# Fitting a nanobody to 5-hydroxyisourate hydrolase

The landmark of this site on 5-hydroxyisourate hydrolase is a tyrosine near the C-terminus, offering both a ring to pack against and a hydroxyl for hydrogen bonding. All structures and outcomes here are computed predictions, plausible but not experimentally verified.

Target: MGSHTGRLTTHVLDTAHGKPGRGIAVHLYRQQADGRTLICSRLTNADGRCDQPLLEADAMENGTYELDFDIGSYFAALGTDLPEPAFLNIVTLRFAIADANAHYHVPLVCTPWSYSTYRGS

Starting nanobody: QVQLQESGGGLVQAGGSLRLSCAASGNVSSLLLYGWYRQAPGKEREFVAGIFGGNTYYADSVKGRFTISRDNAKNTVYLQMNSLKPEDTAVYYCAALHIATEQFYWGQGTQVTVSS

Here is the predicted structure of the unmutated complex.
């Protein structure tokens, strides 16, 4: 496995408040036949991004991955009036990397009641 | 790049109605989300209503009184405000997310004043 030129990044966008999602726990997993293996854990910065790519260089490999976002704790900490249990707590995005030399940007657009993702740039 | 312009604010007596408009111009093809927020004097900006993923969302304080709608052909979002109360007095802002730049855009605000 050689070094690759692609990378994996994310960005959390809080559309309930119209601002980046600061301080959100993000966990990246590699999906395997009988489960998933944790690759890294990050906390989003003031811009709602991670200070370093989630994958780069030797870590970029083709395969299937999952990103977990703890948006329930985030909205609760902001004082949002949420039911118990909250409708969304951990949001999991499952996606694949088919070209380890390509850039994969996987944003999360969210409210306490909805989310979307897409392949960004 | 993207400009949002609110209109329709003004002075109204309690129990009255206003309709706010938020027109988007510029590079609008990548705008995903429109929301309405308000800021009363001395308070933090708060969410009022939003359209996201084909669904509408409202703050508890306005449910049943305010209705958000969108006209995609005109790149315009509306807030119909009925049964207005003095506590609805605020500057109302619209906002949108540009999904290509992942940046929020905000209008300059329109004043709504509800007299008792």
């Amino acid at each position: 496995m050689g070094s690759h030129t692609g990378r994996l990044t994310t960005h959390v966008l809080d559309t309930a408040h119209g601002k980046p999602g600061r301080g959100i726990a993000v966990h990246l997993y590699r999906q395997q036949a009988d489960g998933r293996t944790l690759i890294c854990s990050r906390l989003t910065n003031a811009d709602g991004r991670c200070d370093q790519p989630l994958l780069e260089a030797d870590a970029m490999e083709n395969g299937t991955y999952e990103l977990d976002f703890d948006i329930g704790s985030y909205f609760a900490a902001l004082g949002t009036d949420l039911p118990e249990p909250a409708f969304l707590n951990i949001v999991t995005l499952r996606f694949a990397i088919a070209d380890a030399n390509a850039h994969y940007h996987v944003p999360l657009v969210c409210t306490p009641w909805s989310y979307s993702t897409y392949r960004g740039s | 790049q993207v400009q949002l312009q609110e209109s329709g604010g003004g002075l109204v007596q309690a129990g009255g109605s206003l309709r706010l408009s938020c027109a988007a111009s510029g590079n609008v093809s990548s705008l995903l989300l429109y929301g309405w927020y308000r800021q009363a004097p001395g308070k933090e900006r708060e969410f009022v209503a939003g359209i996201f993923g084909g669904n509408t969302y409202y703050a508890d304080s306005v449910k049943g009184r305010f209705t958000i709608s969108r006209d995609n052909a005109k790149n315009t979002v509306y807030l119909q405000m009925n049964s207005l109360k003095p506590e609805d007095t605020a500057v109302y802002y619209c906002a949108a997310l540009h999904i290509a730049t992942e940046q929020f855009y905000w209008g300059q605000g329109t004043q709504v004043t509800v007299s008792s």

That tyrosine is target Y118. I label target residues as such; all others belong to the nanobody. Each round is compared with the parent sequence, the best design so far, and replacements carry forward only where stated.

## CDR2 and the CDR3 phenylalanine

With F52->Y and F104->R in place, the nanobody is predicted to bind far more loosely. In the parent, F52 rests on target V109 and S116, while F104 covers target L13, T15, G18 and K19. The variant cannot be placed reliably. A charge may suit the F104 patch poorly, but either replacement could be responsible.

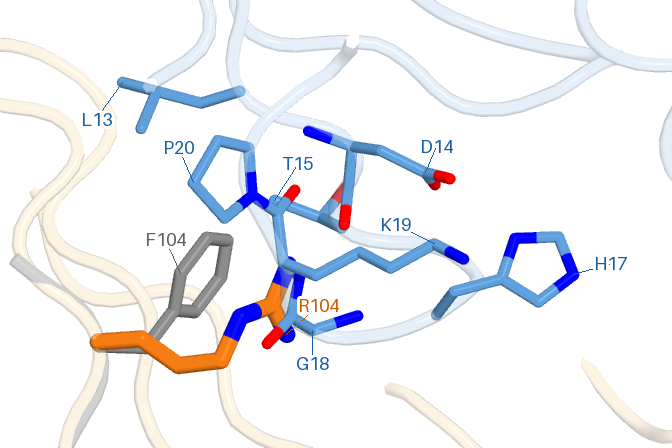
F104->R overlaid on the parent's pose, with the old side chain gray, the new one orange, and target residues including L13, T15, G18 and K19 blue. These views use one predicted model apiece and draw its polar contacts as dashes; the text counts only contacts that most of the models share.

Next is Y57->D, and predicted binding improves. The CDR2 tyrosine leans on target S114, whereas the small, acidic aspartate finds no lasting partner, so the contacts don't explain the gain. D57 is kept.

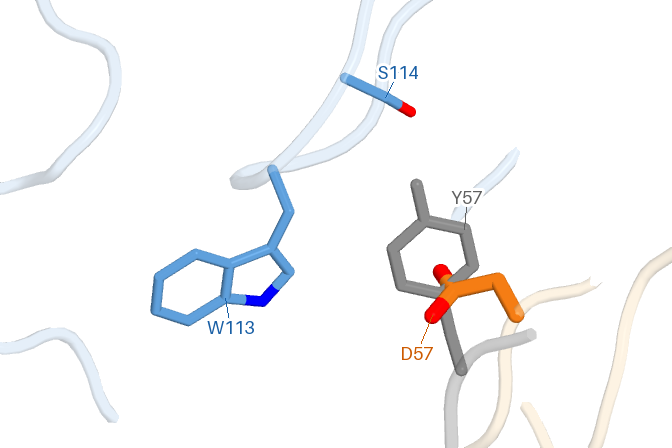
Y57->D beside target W113 and S114.

## CDR1 and the target's C-terminal loop

After L33->W and I99->R, the modelled affinity is higher. Position 33 still lies against target T15, now with a broader side chain. In CDR3, position 99 stays against target Y118 but trades its backbone hydrogen bond there for a bond to the backbone of target R119. L32 and E102 also pick up contacts with target Y118, suggesting a closer fit around it. Both replacements are kept.

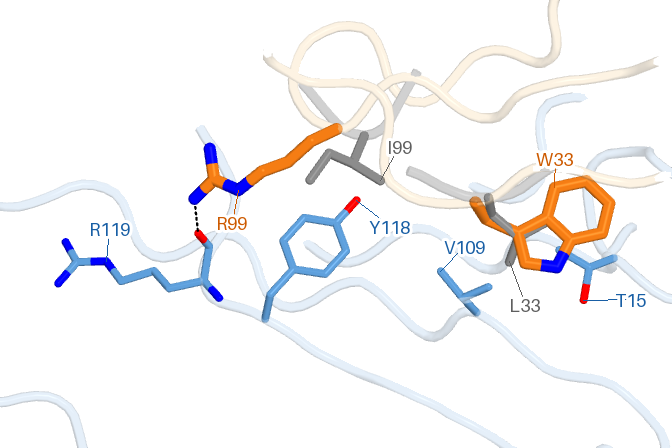
L33->W and I99->R with target T15, V109, Y118 and R119.

Once L32->H is introduced, the nanobody is expected to bind about as before. Histidine gives up leucine's packing against target Y118, and R99 loses its bond to target R119, so neither contact seems essential. The parent sequence stands.

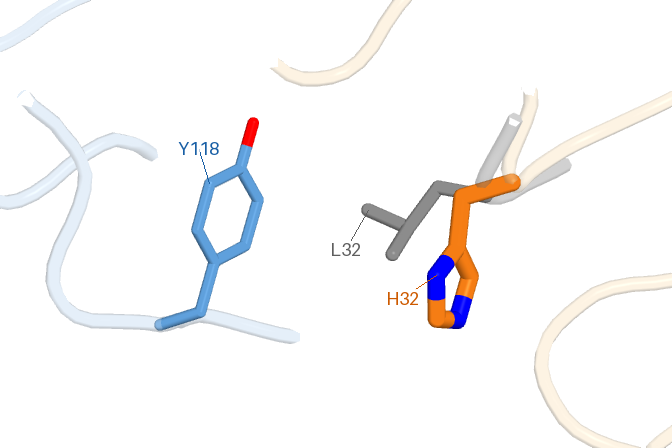
L32->H near target Y118.

## CDR3 and its neighbouring loops

The next round pairs F52->Y with E102->F: predicted binding worsens sharply. E102 hydrogen-bonds to target H11, H105 and Y118, which phenylalanine cannot do, and tyrosine adds a hydroxyl to the ring beside target S116. With no dependable pose, losing that polar network is only a likely cause.

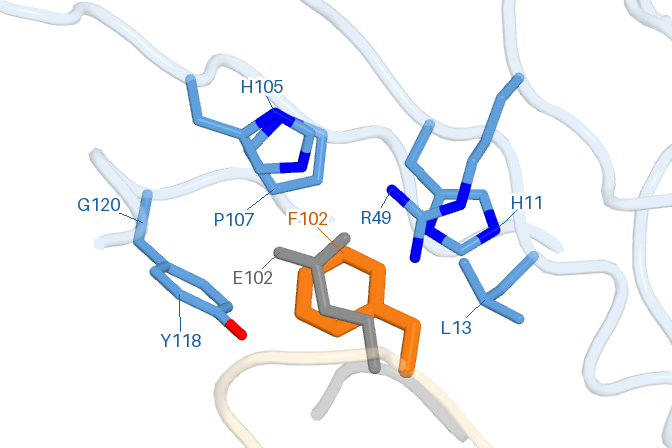
E102->F among target H11, H105, P107 and Y118.

After E102->K and F104->L, the computed affinity is far lower. Lysine reverses the charge facing the target histidines, and leucine removes the ring spanning target L13, T15, G18 and K19. Either could disrupt the fit, and the model settles on no convincing arrangement.

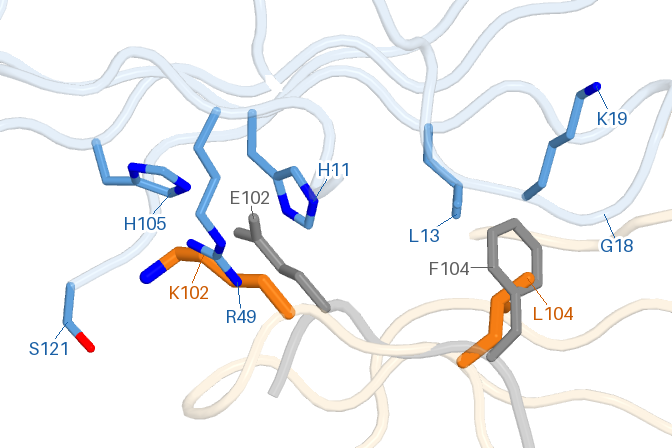
E102->K and F104->L with target H11, L13, K19 and H105.

Given L31->F in CDR1 and N55->K in CDR2, the nanobody is predicted to bind more tightly. Neither position makes steady contact before or after. Elsewhere, the T101 backbone gains a hydrogen bond to target R49, while L97 comes off target V109 and R99 loses its packing against target Y118. The benefit may be indirect. Both replacements join the parent sequence.

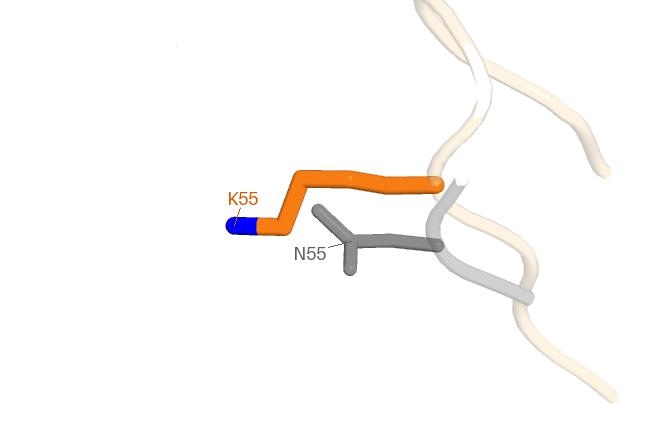
N55->K, with no target residue close enough to draw.

For E102->W with F104->T, modelled binding deteriorates badly. A bulky indole replaces the carboxylate bonded to target H11, H105 and Y118, and a small polar side chain replaces the ring over target L13. Crowding and lost coverage are plausible causes, though the pose is too uncertain to tell.

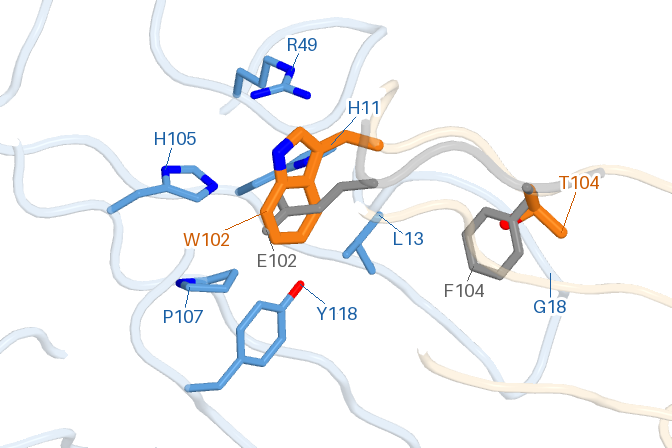
E102->W and F104->T overlaid on the parent's pose, near target H11, L13, G18 and H105.

After L32->V, F52->S, T101->N and E102->L, the expected affinity is much lower. V32 still meets target Y118, and N101 retains the backbone bond to target R49. L102 packs against target H11, L13 and P107 as glutamate does, but without its hydrogen bonds, and S52 loses target V109 and S116. Those two losses are the likeliest causes.

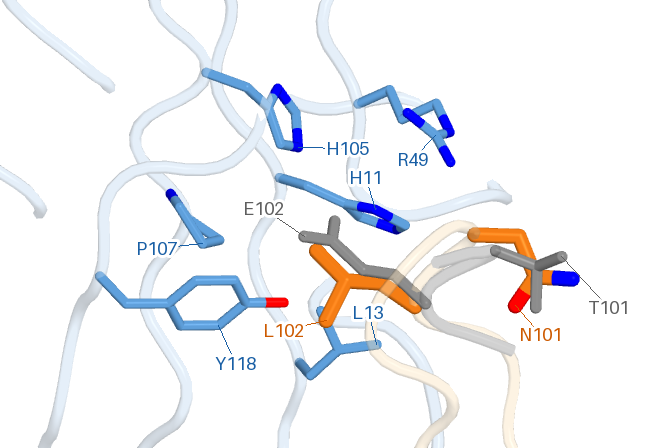
E102->L and T101->N with target H11, R49, H105 and Y118.

## Around target L13 and V109

Then come W33->L and L97->M, and predicted binding worsens greatly. Position 33 still touches target T15, and position 97, in CDR3, still touches target L13. The contacts offer no explanation, although the smaller surface at 33 or methionine's flexibility might matter.

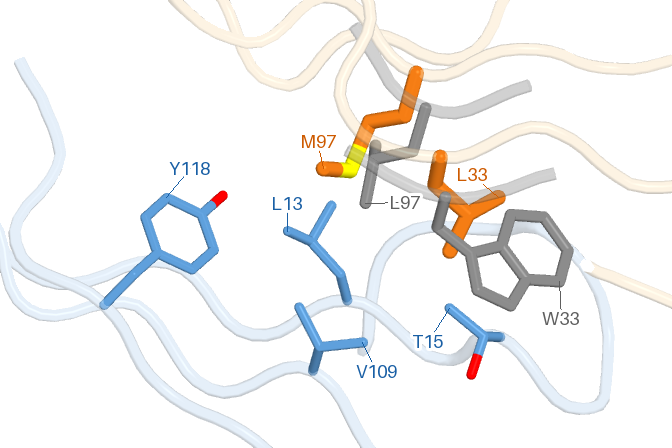
L97->M and W33->L with target L13, T15, V109 and Y118.

Carrying D57->S, L97->I, E102->D and F104->I, the nanobody is expected to bind far more loosely. S57 gives up only marginal contacts, and I97 adds target V109 as F52 loses it. D102 still bonds to target H11, H105 and Y118 but no longer reaches target L13, and I104 loses target T15. Similar chemistry apparently cannot make up for altered reach and shape.

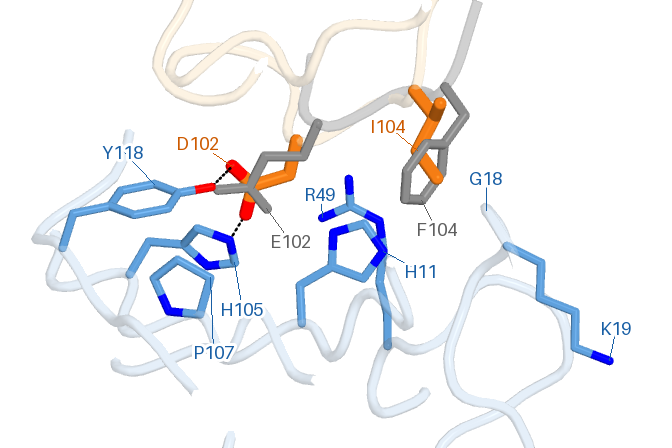
E102->D and F104->I with target H11, G18, K19, H105 and Y118.

After L97->F and R99->F, the modelled affinity is far lower. In the parent, L97 sits against target L13, while R99 only grazes target Y118 and R119. Rigid rings may be hard to accommodate here, but there is no trustworthy pose to check.

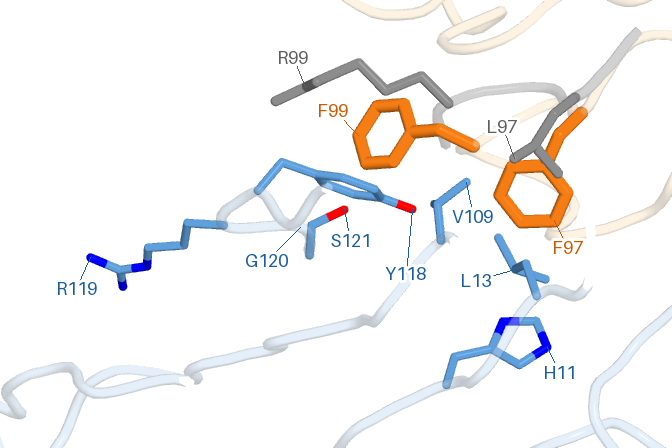
L97->F and R99->F near target L13, V109, Y118 and R119.

This round combines W33->Y, L97->Q, T101->N and Q103->Y: computed binding falls steeply. The nanobody shifts from target L13, T15 and R49 to a different surface. There Y33 bonds to target S41, Q97 bonds to target D68, and Y103 lies against target P85 and N89. The move suggests that the original fit is disrupted.

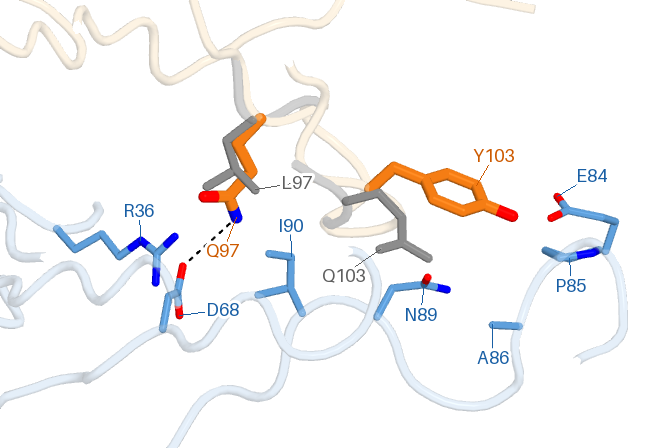
L97->Q and Q103->Y near target D68, P85, N89 and I90, with the parent overlaid on the new pose.

## The target strands facing CDR2

With S30->I, L32->V, G54->T and D57->E, the nanobody is predicted to bind more tightly. Positions 30 and 54 have no stable contacts either way, and V32 stays on target Y118. Where D57 merely brushes target T111 and S114, glutamate, one methylene longer, hydrogen-bonds to both. K55 now bonds to target S116 and the backbone of target Y115, and R99 settles against target Y118. Glutamate's reach is a plausible contributor, though it isn't isolated. All four carry forward.

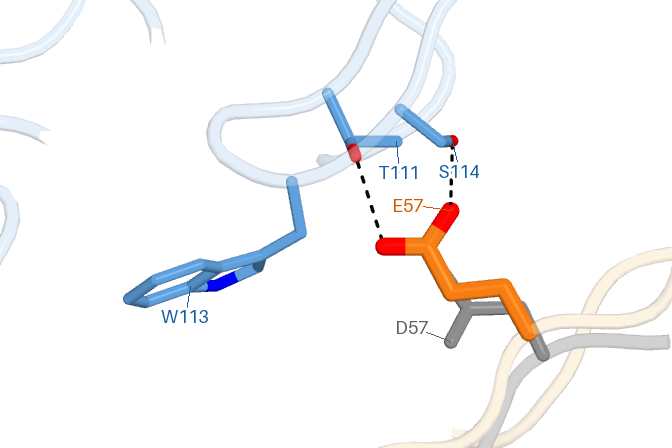
D57->E with target T111, W113 and S114.

After V28->L, V32->I, K55->N and Q103->E, the expected affinity is about the same. Positions 28 and 103 stay clear of the interface, and I32 keeps the contact with target Y118. N55 loses both of lysine's hydrogen bonds, so these may add little, unless another replacement compensates. The parent sequence is unchanged.

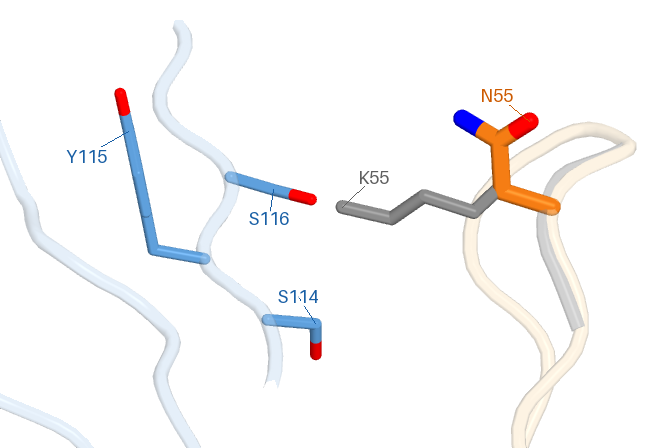
K55->N beside target S114, Y115 and S116.

## The nonpolar patch and its rim

For L97->Q alone, predicted binding is much worse. Glutamine still touches target L13 and adds a hydrogen bond to target Y118, but Y37 and K55 each lose a bond to the target backbone, and E102 leaves target L13. Stripping water from an amide in this greasy spot probably costs more than the new bond repays.

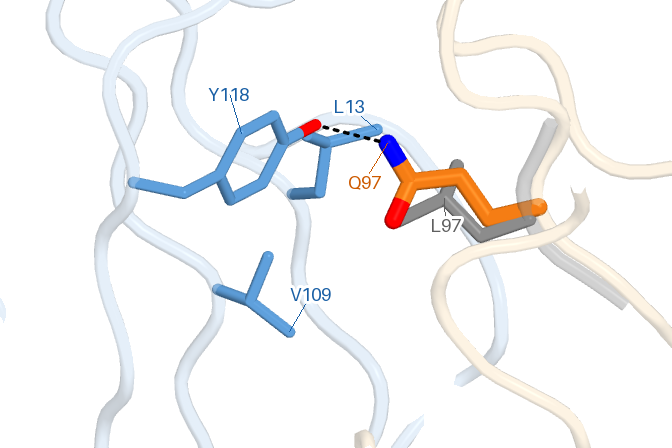
L97->Q with target L13, V109 and Y118.

Once V28->L, K55->R, E57->D and R99->L are made, the nanobody is expected to bind more loosely. L28 has no steady partner, and R55 reproduces lysine's bonds. The shorter D57 holds target S114 but loses target T111, while L99 lies against target Y118 without bonding to target R119. Either loss could contribute.

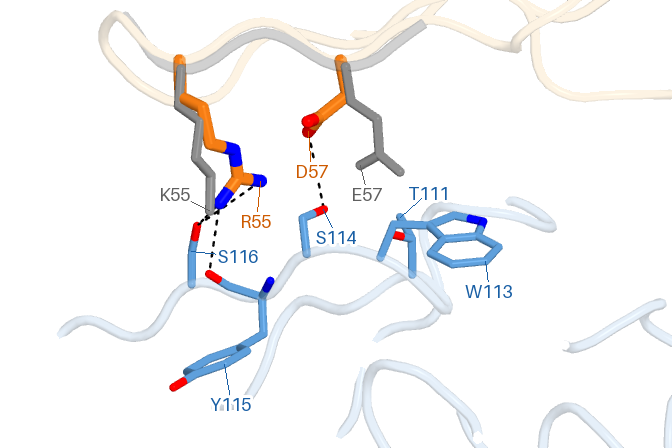
K55->R and E57->D with target T111, S114, Y115 and S116.

After F52->H and F104->I, the computed affinity is far lower. H52 exchanges packing against target V109, S116 and Y118 for a hydrogen bond to that serine, and I104 again misses target T15. Reduced nonpolar coverage probably explains the drop.

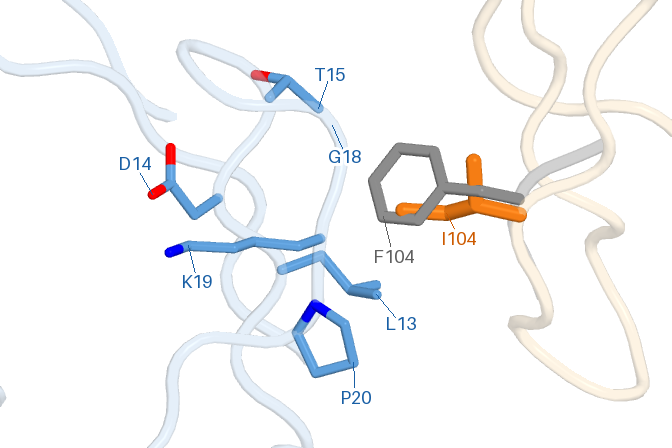
F104->I with target L13, T15, G18 and K19.

With R99->G on its own, modelled binding worsens. Glycine's backbone bonds to target Y118, but arginine's packing on that residue and its bond to target R119 disappear. The side chain seems useful, and glycine may also loosen the loop.

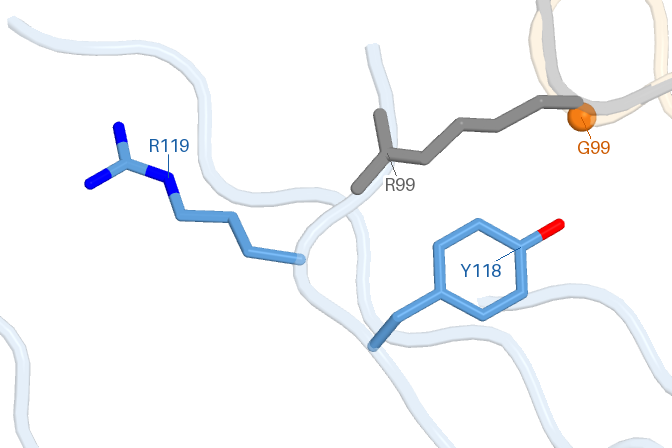
R99->G near target Y118 and R119.

## What the target wants

The best design carries S30->I, L31->F, L32->V, L33->W, G54->T, N55->K, Y57->E and I99->R, and is predicted to bind far better than the starting nanobody, with a confidently modelled interface.

Best design: QVQLQESGGGLVQAGGSLRLSCAASGNVSIFVWYGWYRQAPGKEREFVAGIFGTKTEYADSVKGRFTISRDNAKNTVYLQMNSLKPEDTAVYYCAALHRATEQFYWGQGTQVTVSS

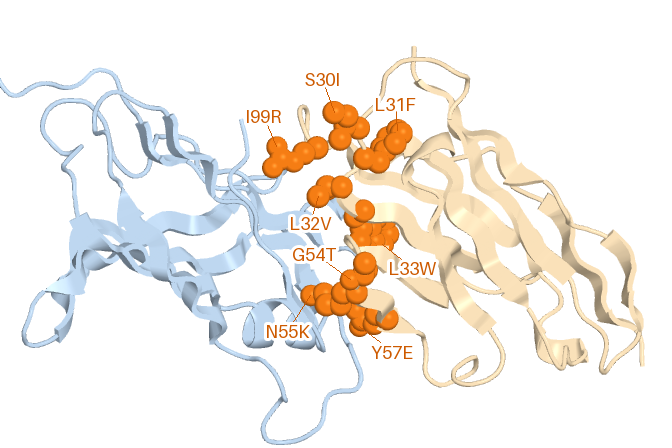
The whole final complex, with the target pale blue, the nanobody pale orange, and side chains that differ from the start as orange spheres.

The predictions favor a nonpolar core of L97 against target L13, F104 across target L13, T15, G18 and K19, and F52 against target V109, S116 and Y118. Beside it, they favor E102 bonding to target H11, H105 and Y118. Of these four positions, only 97 is tested alone. Framework residues Y37, F47 and W106, never varied, cradle the target from T15 to G18.

Around that core, the predictions favor W33 on target T15, a long R99 along target Y118 and R119, and E57 reaching target T111 and S114. Positions 32 and 55 look more tolerant. They argue against a polar residue at 97 or glycine at 99, and against combinations that replace E102, F52 or F104, even with close chemical relatives.